# Swapping residues in a nanobody against EngB

The target is the probable GTP-binding protein EngB from Thermoanaerobacter pseudethanolicus. The site is a mostly helical surface that mixes hydrophobic side chains with acidic residues and lysines.

Target sequence: MKIKTVEFARSAFNEEQYPKDNLPQIVIVGRSNVGKSTLINTVLNRKNLAKTSSRPGKTRGINFYLINNKFYLVDLPGYGYAKVSKEMKKQWAHNIETFLNTSQNLRHGLFLIDIRRNPTEDDFLMINWFKHKNLPFTVVLTKADKVNKSESRKAVEDICKIFKINREEVIIFSALEKMGVSQVLSIFEKYA

Starting nanobody: EVQLVESGGGLVQPGGSLRLSCAASGFPLILYRMSWVRQAPGKGLEWIGRINVRGRTKYNPSLESLVTISRDNSKNTLYLQMNSLRAEDTATYYCARPPSMLGSDDPDDLYYWGQGTTVTVSS

Backbone model:
Amino acid sequence: MKIKTVEFARSAFNEEQYPKDNLPQIVIVGRSNVGKSTLINTVLNRKNLAKTSSRPGKTRGINFYLINNKFYLVDLPGYGYAKVSKEMKKQWAHNIETFLNTSQNLRHGLFLIDIRRNPTEDDFLMINWFKHKNLPFTVVLTKADKVNKSESRKAVEDICKIFKINREEVIIFSALEKMGVSQVLSIFEKYA
Amino acid sequence: EVQLVESGGGLVQPGGSLRLSCAASGFPLILYRMSWVRQAPGKGLEWIGRINVRGRTKYNPSLESLVTISRDNSKNTLYLQMNSLRAEDTATYYCARPPSMLGSDDPDDLYYWGQGTTVTVSS
């Protein structure tokens, strides 16, 4: 897919604020600091787009980016940020669950995991939700420039075993090396 | 509608074993952390343990050697196996679920409860 237009459409804090135009949605999921903003900006070929929409410690909304006037890239708030209250964590859980349970146009999930880290319980929970709903998803192993090819191959094998998925459902990604960009764009083409 | 129904309680002799069941409906068990809690007559609630979405368990240290939590996702059922039962284990036993999938492991965040099943350990 060629990215022709990118627009920050809105930030939603409740379901009344979700887009109402029935366009396809592809969601991006991951821990805080996994490289989600960097992936968004790199794949969309934009500077500071996601950084403007993602404020550390203050963002509690779901961000919708309208791509080519055809589909939304949906940026979910990152999980696992250590310095937030119990009430903020409950609000994050409520907002994410409300989106997942009410969206009629969700077509695919991109699950970002740092290639150097083990998956978290929240990663398992989110992926299990997609499996339970029979929704297709892709694991994106980020920051691949931080490891060598042997470590990268082992990480893919480990992820495939852990989540019981095929290699075709895993993308190795590096913003620095522009690795995996075409594969992410192919996901947009296939599911958008 | 979320529903939790405990069963398998009853009278058991000291030293005996018992397996309690918790039938869940209205949600898939695999998406939630689940807990067992008990309340002895005239006492407060005592957290027994929980099983997380990966199937890993955590127990109250005072009960760890006596209990095992498991689940069968195909039957949407949670289990509590209890062994070497003593009179002090006489209680009503509840299964409980937090309000959301993404909630904390905090035992105080349990929102949905069953009606409980009573276990009496007596000669």

All structures and outcomes here are computed from models of the interface rather than measured. Numbering is sequential along each chain, not by an antibody scheme. Every swap is in the binder, and each mutant is compared with the working design, the best so far.

## Ile30 to Leu, Arg33 to Lys, Ser100 to Lys, Met101 to Val

Arg33 forms a salt bridge with target Glu121, and Met101 touches target Glu97 and Trp129. Ile30 and Ser100 only graze the surface. Is this mutant a better binder, a worse one, or equivalent?

Prediction: A far worse binder. No reliable pose emerges, so contacts cannot explain the loss.

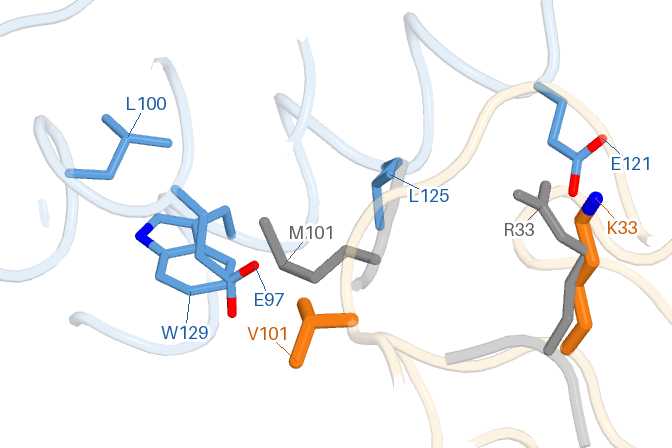
Met101 to Val and Arg33 to Lys near target Glu97, Glu121 and Trp129, with old side chains gray, new ones orange and target residues blue. These views use one predicted model apiece and draw its polar contacts as dashes; the text follows the consensus of the predictions, so the two can differ.

## Ser100 to Leu, Asp109 to Glu

In the CDR3 loop, Ser100 brushes target Ala93 and Glu97, while Asp109 pairs with target Lys90. What happens to binding with these swaps?

Prediction: It improves, and both are kept. The pose shifts: Leu100 hydrogen-bonds through its backbone to target Glu97 and lies against Leu125, Met126 and Trp129, while Glu109 pairs with target Lys89. Covering hydrophobic surface plausibly contributes.

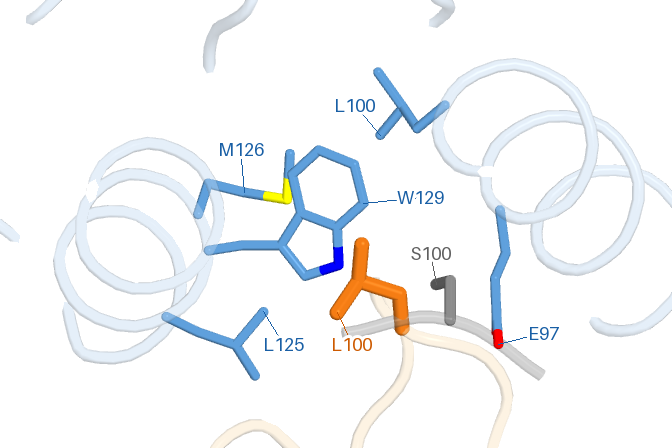
Ser100 to Leu near target Glu97, Leu125 and Trp129, with the old binder laid onto the new pose.

## Asn52 to Ser, Gly103 to Ala

Asn52 in CDR2 hydrogen-bonds to target Glu121; Gly103 has no steady partner. Are these swaps a help, a hindrance, or neither?

Prediction: A slight hindrance. Ser52 keeps the bond and Ala103 stays free, but binder Leu100 loses target Met126 and Trp129, which may contribute.

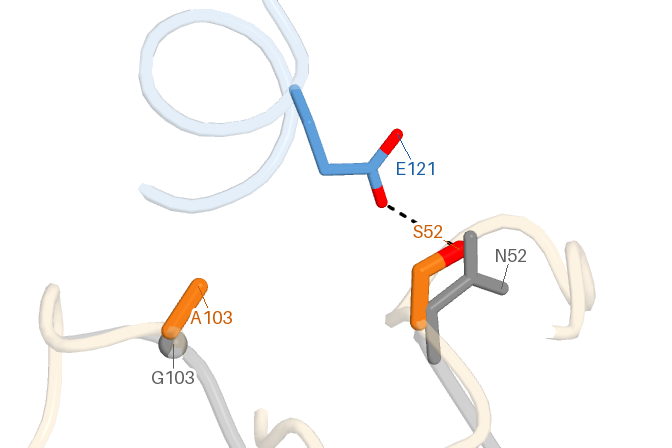
Asn52 to Ser and Gly103 to Ala, with target Glu121.

## Arg97 to Ser, Pro99 to Val, Met101 to Leu, Glu109 to Gln

Binder Arg97 and Glu109 pair with target Glu97 and Lys89. Pro99 touches target Lys90 and Ala93, and Met101 sits among target Tyr79, Trp92, Ile96 and Met126. What is the net effect on binding?

Prediction: A large net loss. Val99 still makes contact, but both salt bridges vanish and Leu101 misses the aromatic rings. Either loss could matter.

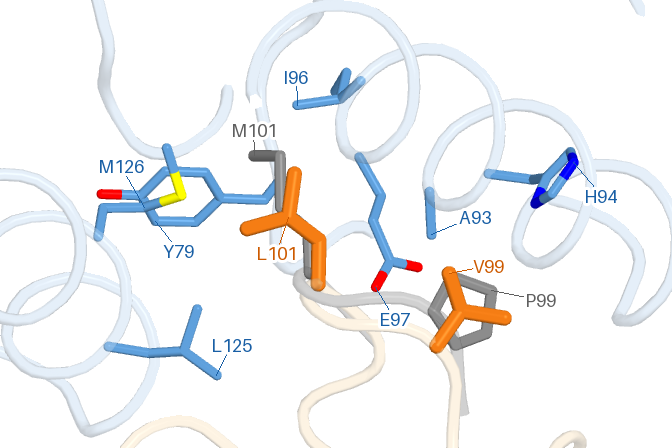
Met101 to Leu and Pro99 to Val near target Tyr79, Ala93 and Ile96.

## Pro28 to His, Arg54 to Met, Asp106 to Ile, Tyr111 to Leu

Pro28 touches target His132, Arg54 target Phe124, and Tyr111 target Lys90 and His94. Asp106 pairs with target Lys86. Should this count as a gain-of-binding mutant?

Prediction: No, it loses binding. The new side chains make little or no contact. Removing an acid beside the target's lysines is one plausible cost.

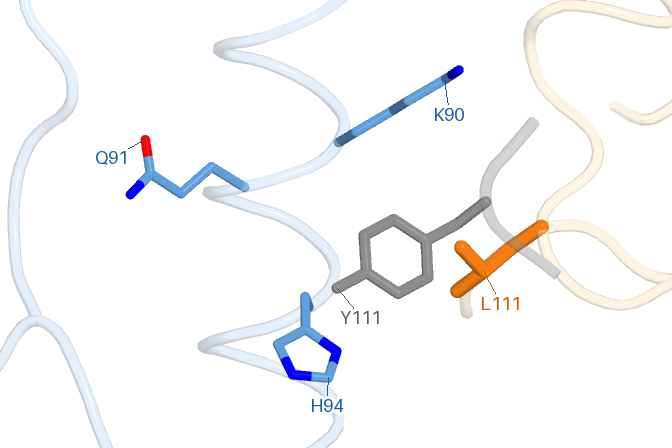
Tyr111 to Leu near target Lys90, Gln91 and His94.

## Met101 to Phe, Ser104 to Gly

Met101 occupies the hydrophobic pocket around target Tyr79 and Trp92, while Ser104 has no lasting contact. Does this mutant bind better or worse than the working design?

Prediction: Neither, it is about the same. Phe101 adds target Asp122 and Leu125, but binder Leu100 gives up target Met126 and Trp129, perhaps an even trade. Neither swap is kept.

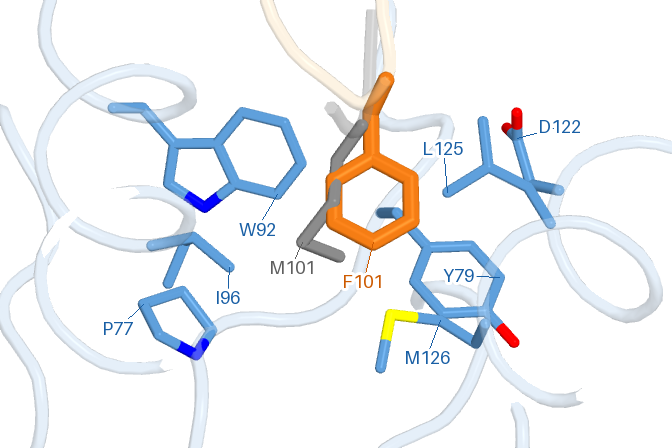
Met101 to Phe among target Tyr79, Trp92, Ile96 and Met126.

## Leu100 to Ser, Met101 to Phe, Glu109 to Asp, Tyr111 to Lys

Binder Leu100 and Met101 cover the site's hydrophobic centre, while Glu109 and Tyr111 meet its lysines. Is the resulting binder better, worse, or equivalent?

Prediction: Equivalent, so the working design stays. Ser100 bonds to target Glu97, Asp109 pairs with target Lys90, and Lys111 is unengaged. In a shifted pose, Phe101 takes over target Leu125, Met126 and Trp129 with help from binder Leu102, apparently compensating for the missing leucine.

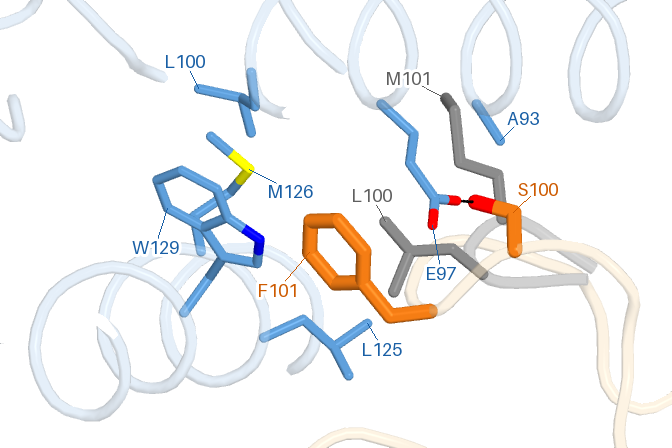
Met101 to Phe and Leu100 to Ser near target Glu97 and Trp129, with the old binder laid onto the new pose.

## Pro99 to Met, Met101 to Phe

Pro99 rests on target Lys90 and Ala93, and Met101 is in the pocket. What happens to binding if both change?

Prediction: It improves slightly, and both swaps carry forward. Met99 touches target Ala93 and His94, while Phe101 spreads further across the pocket. Since Phe101 brings no gain in earlier mutants, the combination may be what counts.

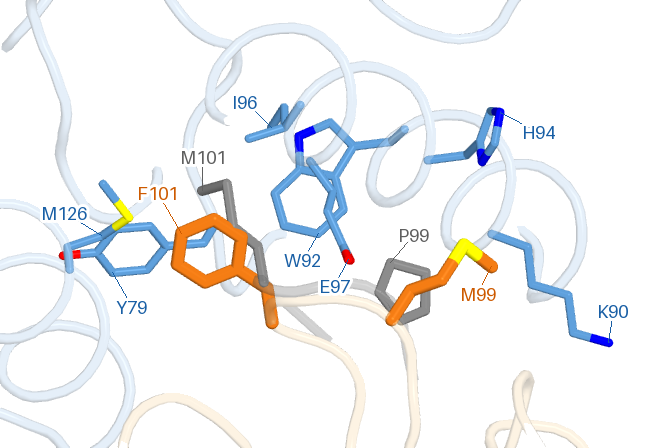
Met101 to Phe and Pro99 to Met near target Tyr79, Trp92 and His94.

## Val53 to Glu, Arg54 to Trp

In CDR2, Val53 touches target Leu125 and bonds through its backbone to Glu121; Arg54 leans on target Phe124. What is the verdict: help, hindrance, or neither?

Prediction: A hindrance. Trp54 retains target Phe124, but Glu53 puts a negative charge beside target Glu121, and the two probably repel.

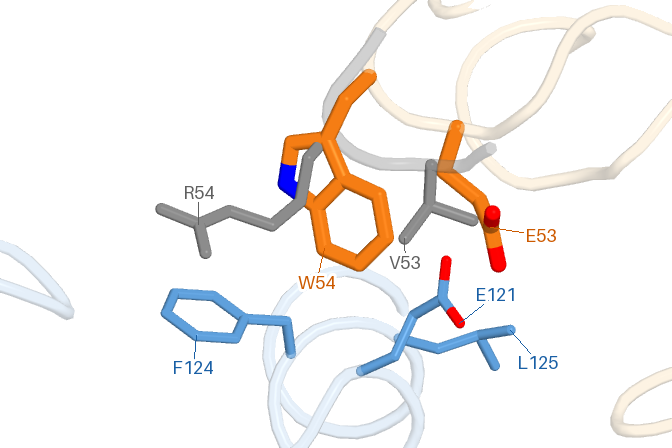
Val53 to Glu and Arg54 to Trp near target Glu121, Phe124 and Leu125.

## Asn52 to Ser, Arg56 to Ile, Ser104 to Gly, Tyr111 to Asp

Of these four, only Asn52 now has a steady contact, with target Glu121. What is the net effect of swapping them?

Prediction: A slight net gain, and all four are kept. Ser52 hydrogen-bonds to target Glu121, and binder Asp108 gains a salt bridge to target Lys86. These may outweigh placing Asp111 near the like-charged target Glu97.

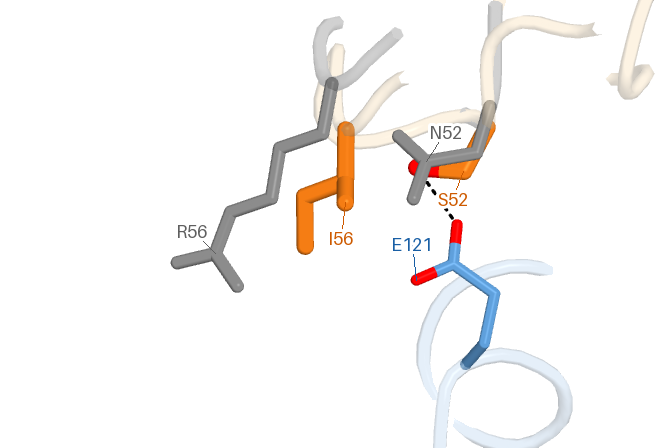
Asn52 to Ser and Arg56 to Ile, with target Glu121.

## Val53 to Ile, Ile56 to Arg, Met99 to Pro, Leu102 to Gly

Val53 touches target Glu121, Phe124 and Leu125, and Met99 target Lys90 and Ala93. Ile56 is free, and Leu102 nearly so. Does this mutant gain binding?

Prediction: No, binding is neutral, and nothing is kept. Ile53 and Pro99 touch less, and Arg56 and Gly102 have no partners. Binder Arg33 regains its bridge to target Glu121, possibly offsetting the losses.

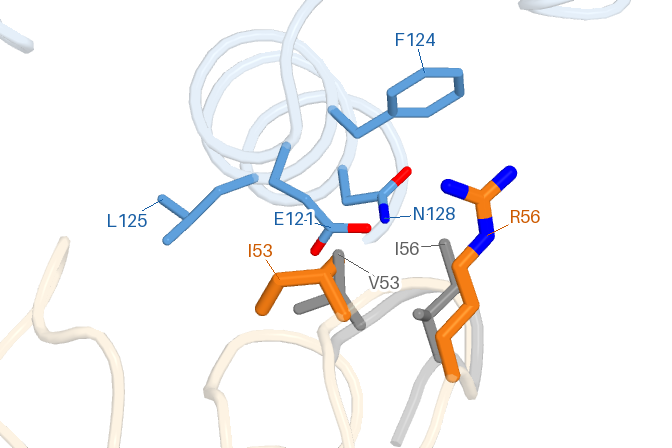
Val53 to Ile and Ile56 to Arg, with target Glu121, Phe124 and Leu125.

## Pro28 to Tyr, Arg54 to Met, Phe101 to Asn, Leu102 to Gln

Pro28 meets target His132, and Arg54 target Glu121 and Phe124. Phe101 fills the pocket, while Leu102 skims the surface. For someone considering an order, does this mutant bind better or worse?

Prediction: Worse; binding drops sharply. Tyr28 and Met54 keep the packing and Gln102 stays marginal, but Asn101 loses target Ile96, Leu125 and Met126. A small polar amide probably suits this greasy pocket poorly.

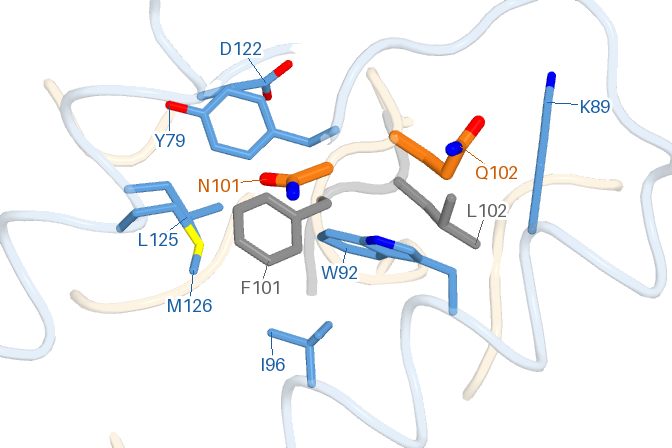
Phe101 to Asn and Leu102 to Gln near target Tyr79, Trp92 and Ile96.

## Val53 to His, Arg97 to His

Val53 lies against target Glu121, Phe124 and Leu125, and binder Arg97 pairs with target Glu97. Do histidines make a better, worse, or equivalent binder?

Prediction: A worse binder. His53 loses the backbone bond to target Glu121, and His97 has no stable contact. Shorter and mostly uncharged, histidine is likely a poor substitute for arginine.

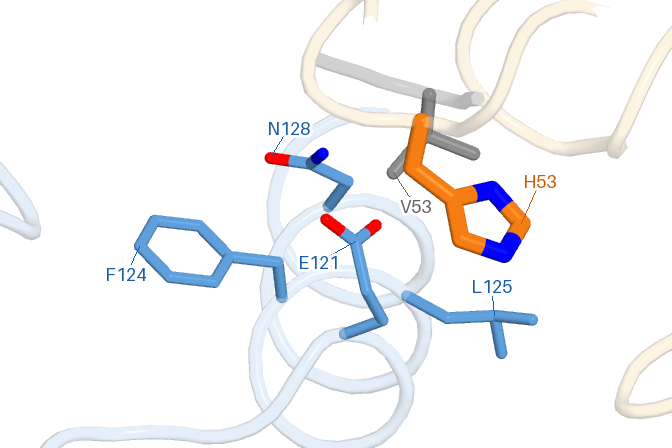
Val53 to His near target Glu121, Phe124 and Leu125.

## Pro28 to Ala, Leu102 to Gly

Pro28 in CDR1 rests on target His132, and Leu102 only brushes target Lys89, Lys90 and Ala93. What happens to binding when both shrink?

Prediction: It improves, and both swaps are kept. Neither new residue makes much contact, but binder Met99 reaches target Lys89 and binder Leu100 reaches target Ile96. Glycine may let CDR3 settle, although it also appears in an earlier neutral mutant.

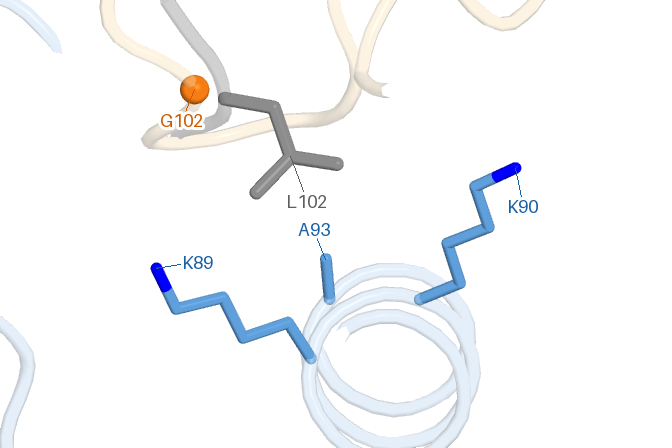
Leu102 to Gly near target Lys89, Lys90 and Ala93.

## Met99 to Val, Glu109 to Asp

Met99 lies along target Lys89 and Lys90, and Glu109 pairs with that same Lys89. Do shorter side chains help, hinder, or neither?

Prediction: Neither, really, so they are not kept. Val99 retains target Lys90, and Asp109 forms no bridge. New contact between binder Leu100 and target Trp129 may compensate.

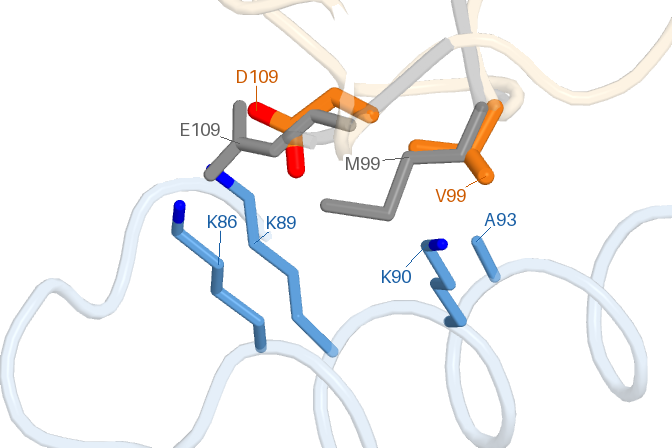
Met99 to Val and Glu109 to Asp near target Lys86, Lys89 and Lys90.

## Leu100 to Ser, Phe101 to Met

Binder Leu100 touches target Ile96, Glu97 and Leu125, next to Phe101 in the pocket. What is the net effect of restoring their starting residues?

Prediction: A large net loss, with no dependable pose. The starting design has Leu102 to cover hydrophobic surface; with glycine there, the loop may have too little left to anchor it.

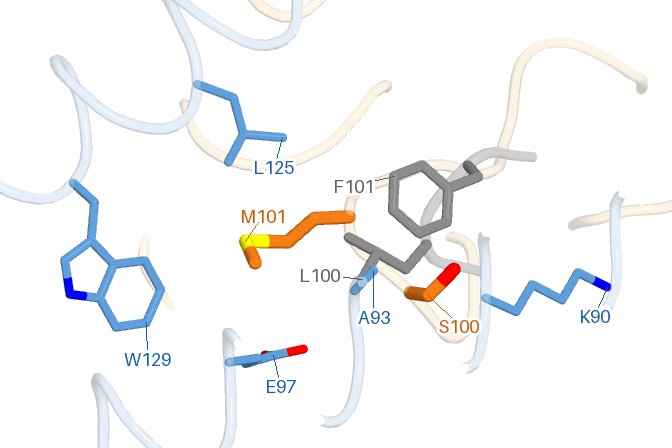
Phe101 to Met and Leu100 to Ser near target Glu97, Leu125 and Trp129, with the old binder laid onto the new pose.

## Arg33 to Ala, Glu109 to Asp

Arg33 in CDR1 forms a salt bridge with target Asp122, as Glu109 does with target Lys89. Is this a gain-of-binding mutant?

Prediction: No, it loses binding. Both bridges go, and binder Ser52 and Arg54 lose their bonds to target Glu121. Since Asp109 is tolerated in other mutants, losing the arginine is the likelier cause.

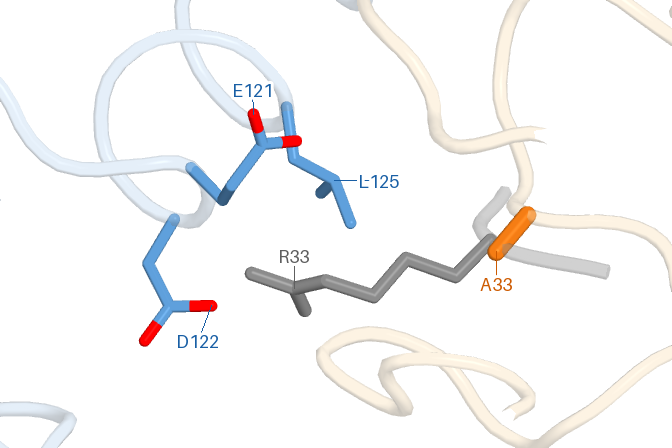
Arg33 to Ala near target Glu121, Asp122 and Leu125.

## What does EngB want from a binder?

The best design overall is the mutant that adds Pro28 to Ala and Leu102 to Gly. It also carries Ser52, Ile56, Met99, Leu100, Phe101, Gly104, Glu109 and Asp111. Its interface is confidently modelled, and its predicted binding is far better than the starting nanobody's.

Final sequence: EVQLVESGGGLVQPGGSLRLSCAASGFALILYRMSWVRQAPGKGLEWIGRISVRGITKYNPSLESLVTISRDNSKNTLYLQMNSLRAEDTATYYCARPMLFGGGDDPDELDYWGQGTTVTVSS

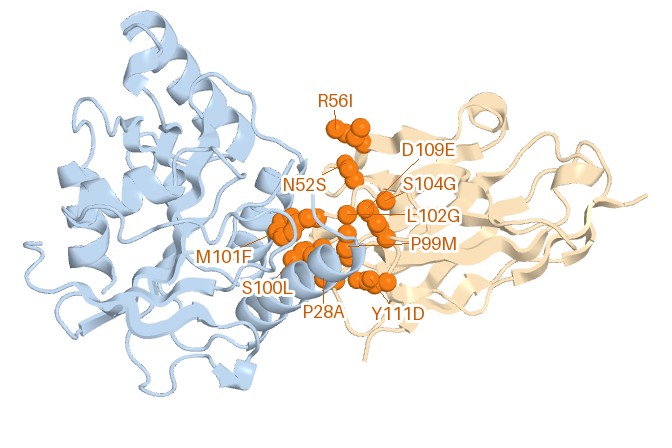
The final complex, with the target pale blue, the binder pale orange and side chains that differ from the start as orange spheres.

The predictions favor large hydrophobic side chains in CDR3: Leu100 against target Ile96 and Leu125, and Phe101 among target Tyr79, Trp92 and Met126. Binder Leu31 and Tyr32 cover target Trp129 nearby.

Around this core they favor complementary charges. Binder Arg33, Arg54 and Arg97 meet target Asp122, Glu121 and Glu97 respectively, while binder Asp106, Asp108 and Glu109 face target Lys86 and Lys89. In CDR2, a small hydrogen-bonding residue at 52 and an aliphatic one at 53 fit well. Binder positions 99 and 109 tolerate some variety.

The predictions argue against a polar residue at binder position 101, an acid at 53, removing Arg33 or Arg97, and giving up Leu100 and Phe101 together. Because every mutant combines swaps, each of these preferences remains an inference.